User: The target is a mannose-6-phosphate isomerase-like protein of the cupin superfamily, from Kribbella, and the binder is a nanobody.

Target sequence: MTNEPIDLRAVLKTFDELWSPRIAARINDYDVRVTHVAGSYIWHVHETTDEFFLVLEGELSIALRDPDERVVSLTPGTVFVVPRGVYHRPFSDAGADIVVIDPAGTPTTGDTHDTLPDHIRTSTGIPLD

Starting nanobody: QVQLVESGGGLVRTGGSLRLSCAASGSDSIIILFKWYRQAPGLQREWIATINRNGRTRYASSVEGRFTGSRENEETVYLYLNNLEPEDTAVYYCEVLIAETNRRYWGQGTQVTVSS

The two are predicted to dock like this:
Amino acid sequence: MTNEPIDLRAVLKTFDELWSPRIAARINDYDVRVTHVAGSYIWHVHETTDEFFLVLEGELSIALRDPDERVVSLTPGTVFVVPRGVYHRPFSDAGADIVVIDPAGTPTTGDTHDTLPDHIRTSTGIPLD
Amino acid sequence: QVQLVESGGGLVRTGGSLRLSCAASGSDSIIILFKWYRQAPGLQREWIATINRNGRTRYASSVEGRFTGSRENEETVYLYLNNLEPEDTAVYYCEVLIAETNRRYWGQGTQVTVSS
Repeated sequence: MTNEPIDLRAVLKTFDELWSPRIAARINDYDVRVTHVAGSYIWHVHETTDEFFLVLEGELSIALRDPDERVVSLTPGTVFVVPRGVYHRPFSDAGADIVVIDPAGTPTTGDTHDTLPDHIRTSTGIPLD
Repeated sequence: QVQLVESGGGLVRTGGSLRLSCAASGSDSIIILFKWYRQAPGLQREWIATINRNGRTRYASSVEGRFTGSRENEETVYLYLNNLEPEDTAVYYCEVLIAETNRRYWGQGTQVTVSS
């Protein structure tokens, strides 16, 4: 339809699923994805692609093996890019709404990941209506 | 094991108000989220509110401005239902997400009936 600005907060009000990104926009071959997060995701890696994280609201932590284990913390307006090949695990004890930018088709569980728990399912992003 | 008890439902006239509560018990685990859902007969369960551990709240557009969620403490949340309409008639459910296990638990629900 028409190309209009997209209100990411409005998109986030249309669903409540955790770890289930919606594709709010595309730029070149990249998705601009928005998602609700809470609790812990799984350790995973994207071997050939970097992964961009931005916090819109709440707090996000990312555990990294880079190469030693460390944790980075993001507050609203904070950006962090996980380099390709770095194992990471996003988590949020208080919950957050975030923007993730990946190449289109990138699975949320990466190229290599731990065994998936019941509450986590692989997604390549859900288009808006 | 976590036990959830929703309460506070009942019969109310259009324009009325109710306060629902959800109390969790039976675990030392940290509850990350409380969520409120509702299900009217013959319809799918509808998400209506989320209350994060720090008290931050989100609402579905269908109830925003009329319903208010609050967190009393680590184990108890309320949902204030104001300006109720017959379309709000449903069983209201609470769900929790537990930090250590990433497990979700549901209560048995509490009936809200809004008469015209």

Where is the site?

Advisor: It is mostly loops, around target residues 15–18, 38–40, 93–95 and 117–119, with adjoining strands and some helix. Both chains are numbered sequentially, with no antibody scheme. All structures and binding outcomes here are predicted, not measured. The starting nanobody has no reliable pose on the target.

User: Does K35R with R58N reduce the binder's hold on the target?

Advisor: Yes, the predicted hold is reduced. Neither design docks convincingly, so no contacts explain the effect of changing Lys35 in CDR1 and Arg58 in CDR2. The starting design remains the incumbent, the best so far.

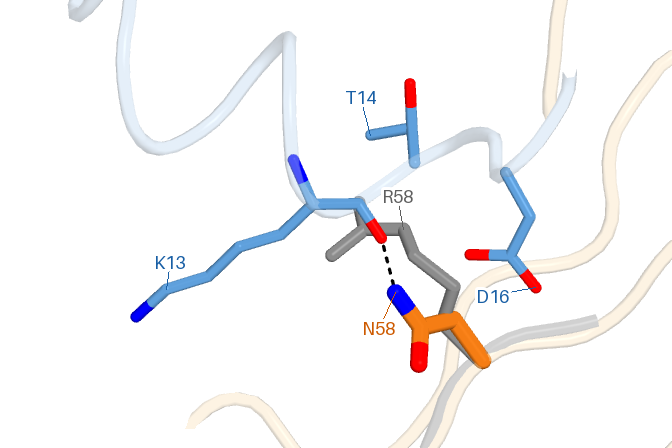
R58N near target Lys13, Thr14 and Asp16, with the old binder laid onto the new pose, the old side chain gray, the new one orange and target residues blue. Throughout, dashed lines are the polar contacts of just the one model drawn; the text follows the consensus of the predictions, so the two can differ.

User: How does R103E with R104K alter recognition of the target?

Advisor: Predicted recognition improves, and this mutant becomes the incumbent. A credible pose emerges, although neither new CDR3 side chain touches the target consistently. Less positive charge on the loop might help, but the contacts do not show why.

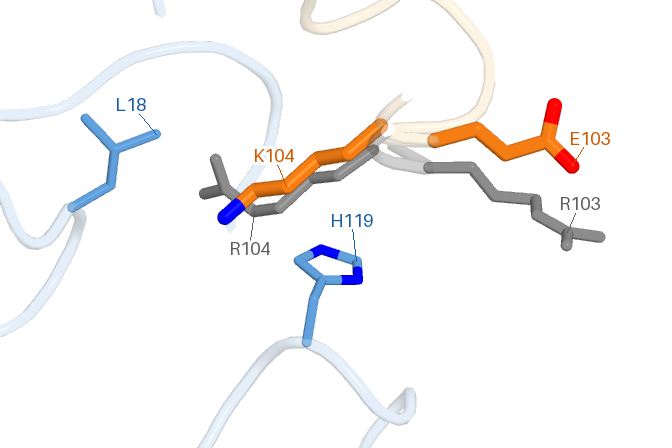
R103E and R104K, with target Leu18 and His119.

User: Is I32N a gain-of-affinity substitution?

Advisor: No, predicted affinity falls sharply. Ile32 in CDR1 rests against target Asp93, whereas with Asn32 the pose becomes uncertain. A polar amide probably cannot replace the close fit of the branched hydrocarbon. Ile32 stays.

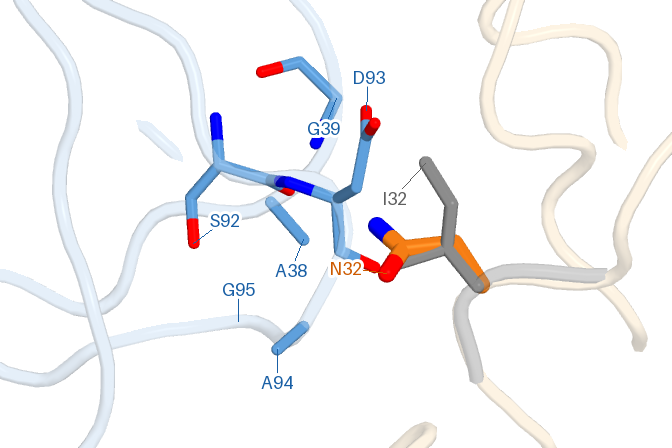
I32N laid onto the earlier pose, near target Ala38, Gly39 and Asp93.

User: Does the mutant with I32Y and N52W bind more tightly or more loosely than the incumbent?

Advisor: Much more loosely, by prediction. Before, Ile32 meets target Asp93 and Asn52 in CDR2 grazes target Ala94 and Gly95; afterwards, no pose is reliable. The large rings may crowd that loop, though either could be responsible. Neither is kept.

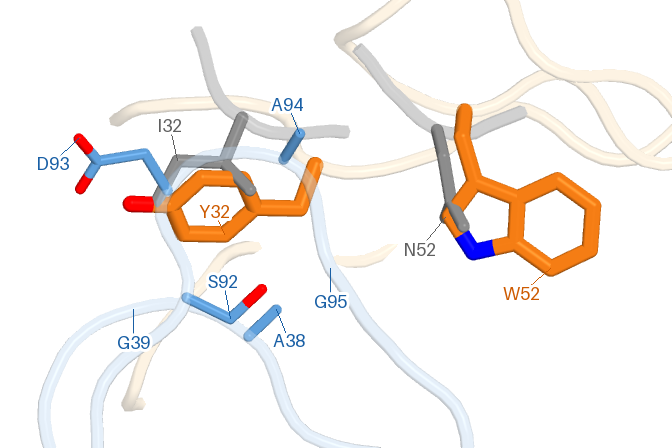
I32Y and N52W, with target Asp93, Ala94 and Gly95.

User: Does N52K with A99T weaken the hold?

Advisor: No, the modelled hold is about the same, so the incumbent stands. Lys52 trades a faint touch on target Ala94 and Gly95 for salt bridges to target Glu57 and Asp97, and binder Arg53 settles against Ala94. In CDR3, Thr99 only brushes target Asp93, as alanine does. The new charge pairs may barely repay the cost of shedding water.

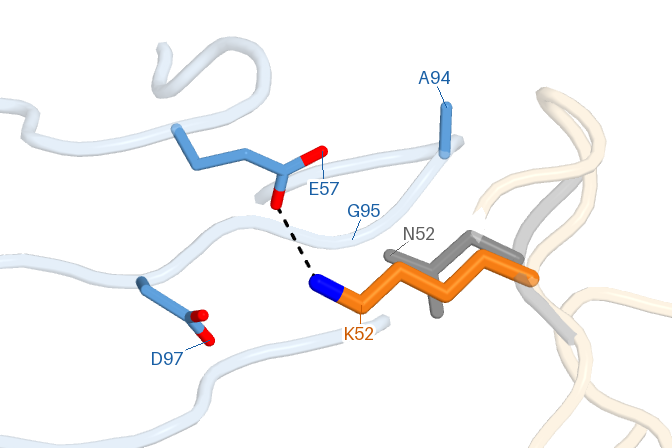
N52K, with target Glu57, Ala94, Gly95 and Asp97.

User: What does N52Y with A99R do to recognition?

Advisor: Recognition is predicted to improve, and both are carried forward. Tyr52 lies against target Ala94 and Gly95, which asparagine scarcely reaches, and Arg99 turns a slight contact with target Asp93 into a salt bridge. A flat ring suits such small residues and arginine complements the acid, so either could contribute. The gain comes despite binder Leu97 loosening from target Ala38 and binder Asn102 losing its hydrogen bond to the backbone of target Ser40.

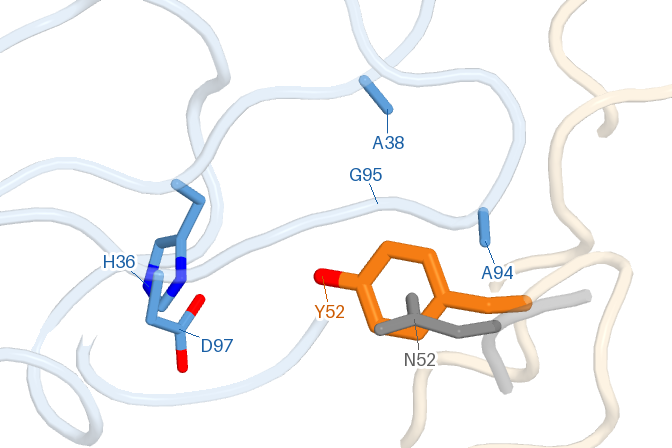
N52Y, with target His36, Ala94 and Gly95.

User: Does Y52M with Y59T raise affinity?

Advisor: No, computed affinity drops steeply. The Tyr52 contact with target Ala94 and Gly95 disappears along with any dependable pose. Flexible methionine may be a poor stand-in for the ring, but Tyr59, which has no lasting target contact, could be supporting CDR2. Both tyrosines stay.

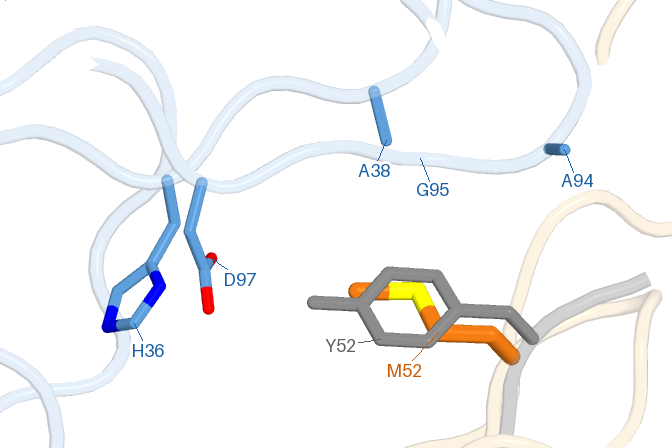
Y52M, with target His36, Ala94 and Gly95.

User: Is binding tighter or looser with L33W and L97V?

Advisor: It is predicted to be far looser. In the incumbent, Leu33 in CDR1 sits against target Leu18, while Leu97 in CDR3 skims Leu18 and target Ala38. The mutant finds no settled pose. Tryptophan may be too bulky, valine too short, or both, and the leucines remain.

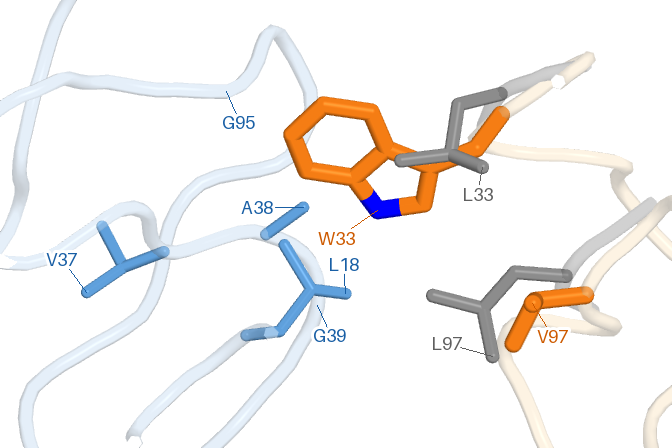
L33W and L97V laid onto the earlier pose, near target Leu18 and Ala38.

User: Does L97K reduce the hold?

Advisor: Yes, the predicted hold weakens. Lys97 makes fuller contact with target Leu18 than leucine does, but the light touch on target Ala38 goes. Placing a charge beside these nonpolar residues probably costs more than the contact earns. Leu97 stays.

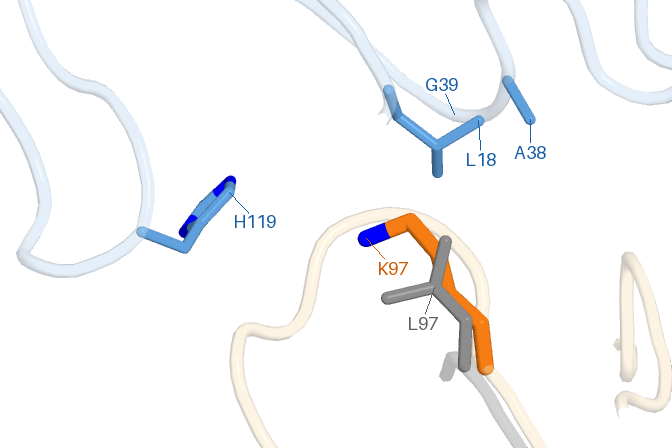
L97K, with target Leu18 and Ala38.

User: How does L33R with L97V change recognition?

Advisor: Modelled recognition worsens greatly, and the incumbent is unchanged. No trustworthy pose remains to preserve the leucines' contacts with target Leu18 and Ala38. Arginine seems ill suited to a hydrophobic partner, but L97V is shared with the Trp33 mutant and could contribute to both losses.

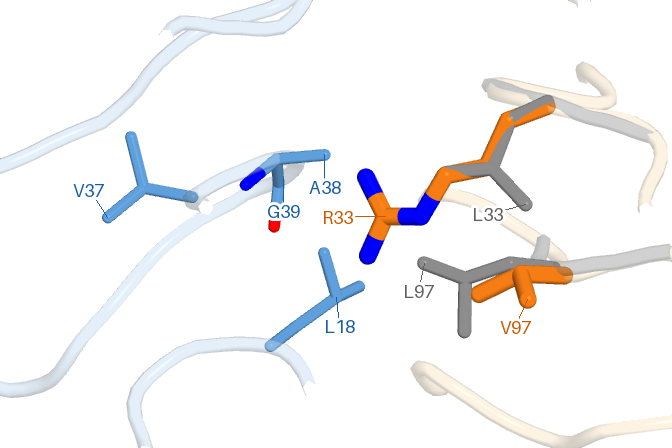
L33R and L97V laid onto the earlier pose, near target Leu18 and Ala38.

User: Is K104F a gain-of-affinity substitution?

Advisor: Yes, predicted affinity rises greatly, making this the incumbent. Lys104 has no stable partner, whereas Phe104 nestles against target Leu18 and His119, plausibly burying nonpolar surface. Binder Asn102 shifts from its earlier contacts with His119 and regains the hydrogen bond to the target Ser40 backbone. Binder Leu97 returns to target Ala38, and binder Arg53 forms a salt bridge with target Asp93.

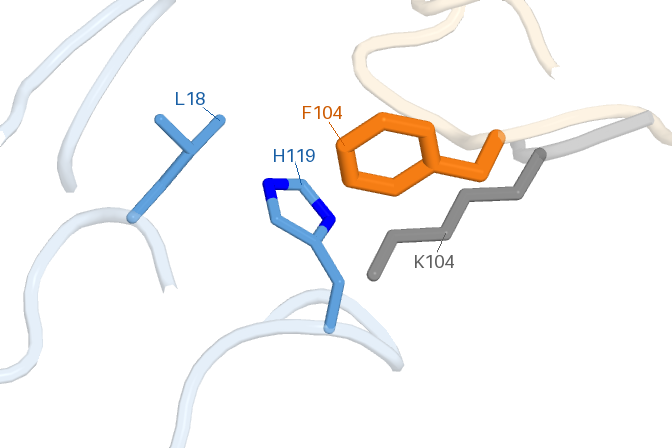
K104F, with target Leu18 and His119.

User: Does the mutant with L33N and R53Q bind more tightly or more loosely?

Advisor: Far more loosely, in the prediction, so it is set aside. The substitutions remove the hydrophobic Leu33 contact with target Leu18 and the CDR2 charge that pairs with target Asp93. The pose becomes unreliable, and either loss could account for that.

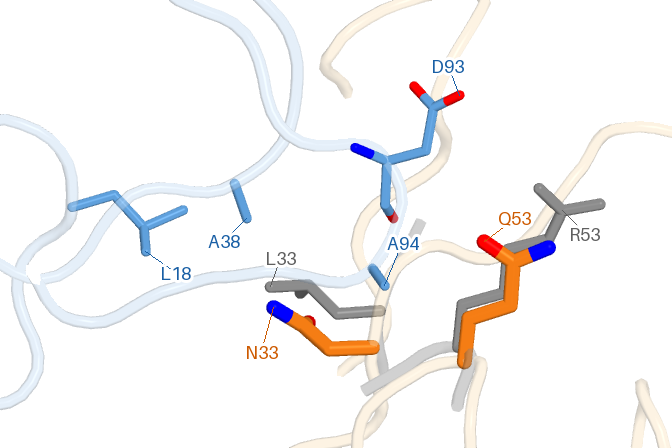
L33N and R53Q, with target Leu18 and Asp93.

User: Does N54Q loosen the hold?

Advisor: No, the computed hold is essentially unaffected. Asn54 in CDR2 leans on target Ala94, while the longer Gln54 only grazes Ala94 and target Glu59. That suggests the contact contributes little. The incumbent keeps Asn54.

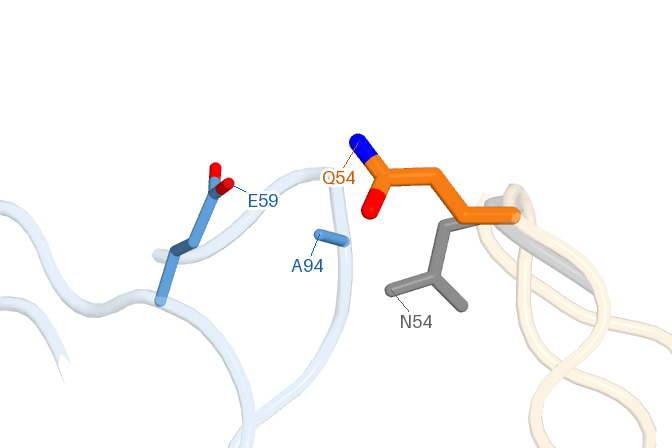
N54Q, with target Glu59 and Ala94.

User: How does L33G affect recognition?

Advisor: Predicted recognition is much worse. Glycine has no side chain to offer target Leu18. Binder Ile32 also leaves target Gly39, Leu97 leaves target Ala38, and Asn102 swaps its hydrogen bond to target Ser40 for contact with target His119. This lone substitution suggests that Leu33 seats its neighbours too, though glycine may also make CDR1 floppier. Leu33 stays.

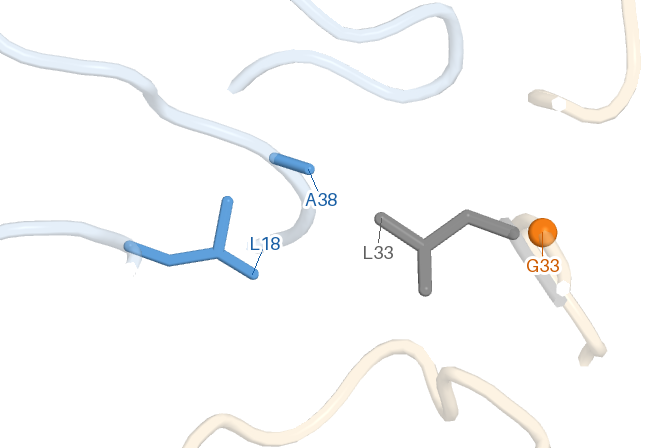
L33G, with target Leu18 and Ala38.

User: Does F104T increase affinity?

Advisor: No, it cuts predicted affinity heavily. Small, polar threonine keeps no regular contact where phenylalanine spans target Leu18 and His119. Binder Ile32 loses target Gly39, and binder Asn102 slips from target Ser40 onto His119. The ring, which is retained, appears to steady the wider interface.

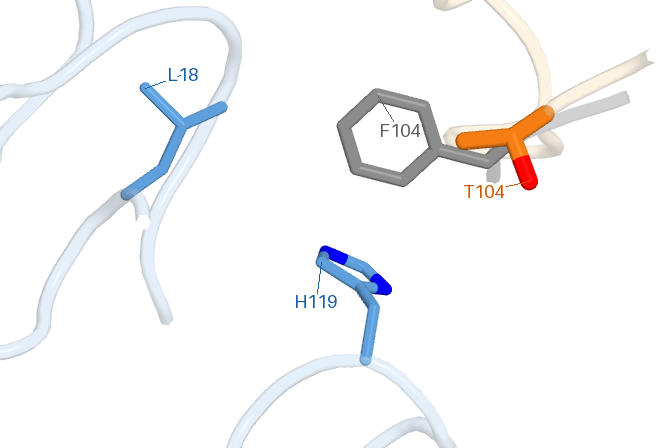
F104T, with target Leu18 and His119.

User: Is the mutant with S29F and F104H a tighter or looser binder than the incumbent?

Advisor: Looser, as modelled, and it is not kept. Position 29 in CDR1 has no persistent contact either way. His104 still meets target His119 but loses Leu18. Binder Asn102 moves against His119, and binder Glu103 parts from target Asp118, giving up contact but also a close approach of like charges. The smaller, more polar ring is the likelier cause, although S29F cannot be excluded.

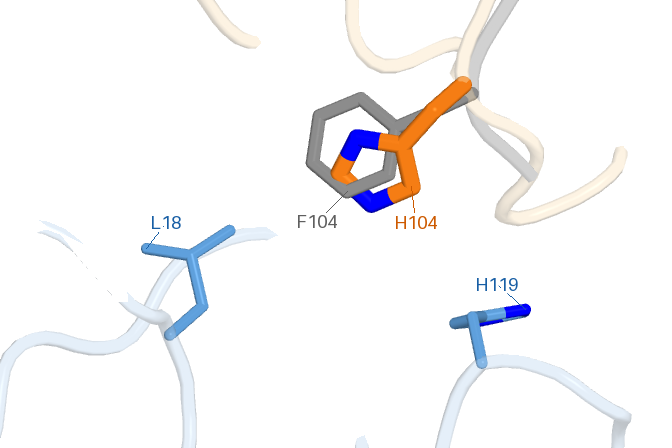
F104H, with target Leu18 and His119.

User: Does N102F reduce the hold?

Advisor: Yes, the predicted hold is greatly reduced. Asn102 in CDR3 fits against target Ser40 and hydrogen-bonds to its backbone, while its own backbone bonds to target His119. Phe102 instead lies against target Trp19 and His119, without those bonds. Binder Ile32 loses target Gly39 and Asp93, and Glu103 is no longer close to the charge of target Asp118. The new aromatic contacts apparently cannot replace a small polar anchor, so Asn102 stays.

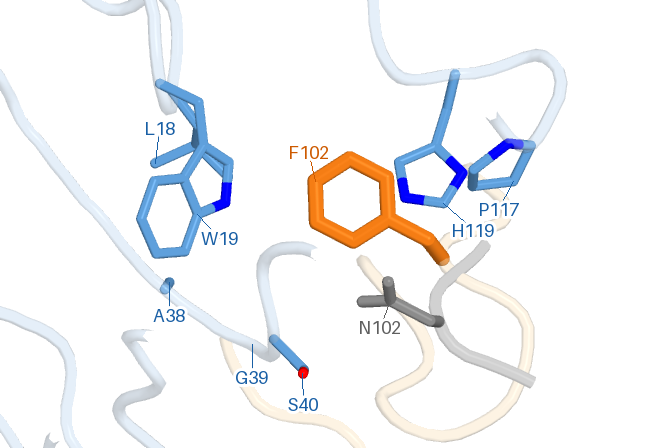
N102F, with target Trp19, Ser40 and His119.

User: Which design is best overall?

Advisor: The incumbent produced by K104F, which differs from the start by N52Y, A99R, R103E and R104F. It is predicted to bind far better than the start, with a confidently modelled interface.

Final nanobody: QVQLVESGGGLVRTGGSLRLSCAASGSDSIIILFKWYRQAPGLQREWIATIYRNGRTRYASSVEGRFTGSRENEETVYLYLNNLEPEDTAVYYCEVLIRETNEFYWGQGTQVTVSS

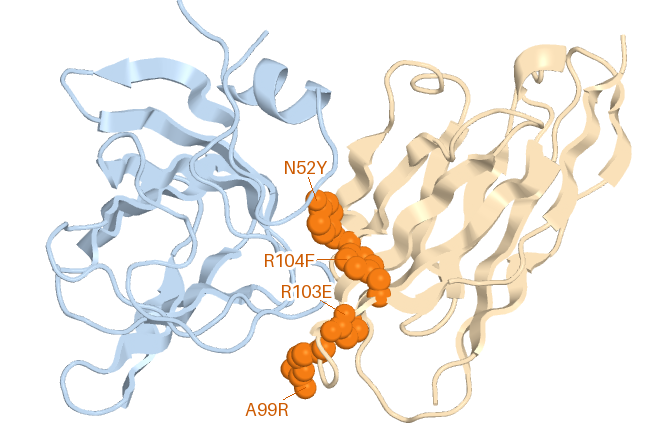
The whole final complex, with the target pale blue, the binder pale orange and side chains that differ from the start as orange spheres.

User: What does this target want from a binder?

Advisor: The predictions favor hydrophobic side chains around target Leu18, Ala38 and Gly39, supplied by binder Ile32, Leu33, Leu97 and Phe104, whose ring also reaches target His119. Beside these, they favor a small hydrogen-bonding residue, Asn102, facing the target Ser40 backbone. Single substitutions support each of these positions.

They also favor binder Tyr52 over target Ala94 and Gly95, and Arg53 and Arg99 against target Asp93, though that evidence comes from paired substitutions. Position 54 tolerates either amide.

In the final model, target Asp16 pairs with binder Lys35 and meets framework Tyr37 and Trp47. Binder Arg56 bridges to target Glu57 and Asp97, Arg58 hydrogen-bonds to target His36 and the Phe15 backbone, and framework Glu64 pairs with target Lys13. Binder Glu103 bonds to the target Asp118 backbone despite their like charges. None of these is tested alone.

The predictions argue against shrinking the hydrophobic side chains or making them polar or charged, against a bulky ring at position 102, and against assuming that extra salt bridges or contacts bring tighter binding.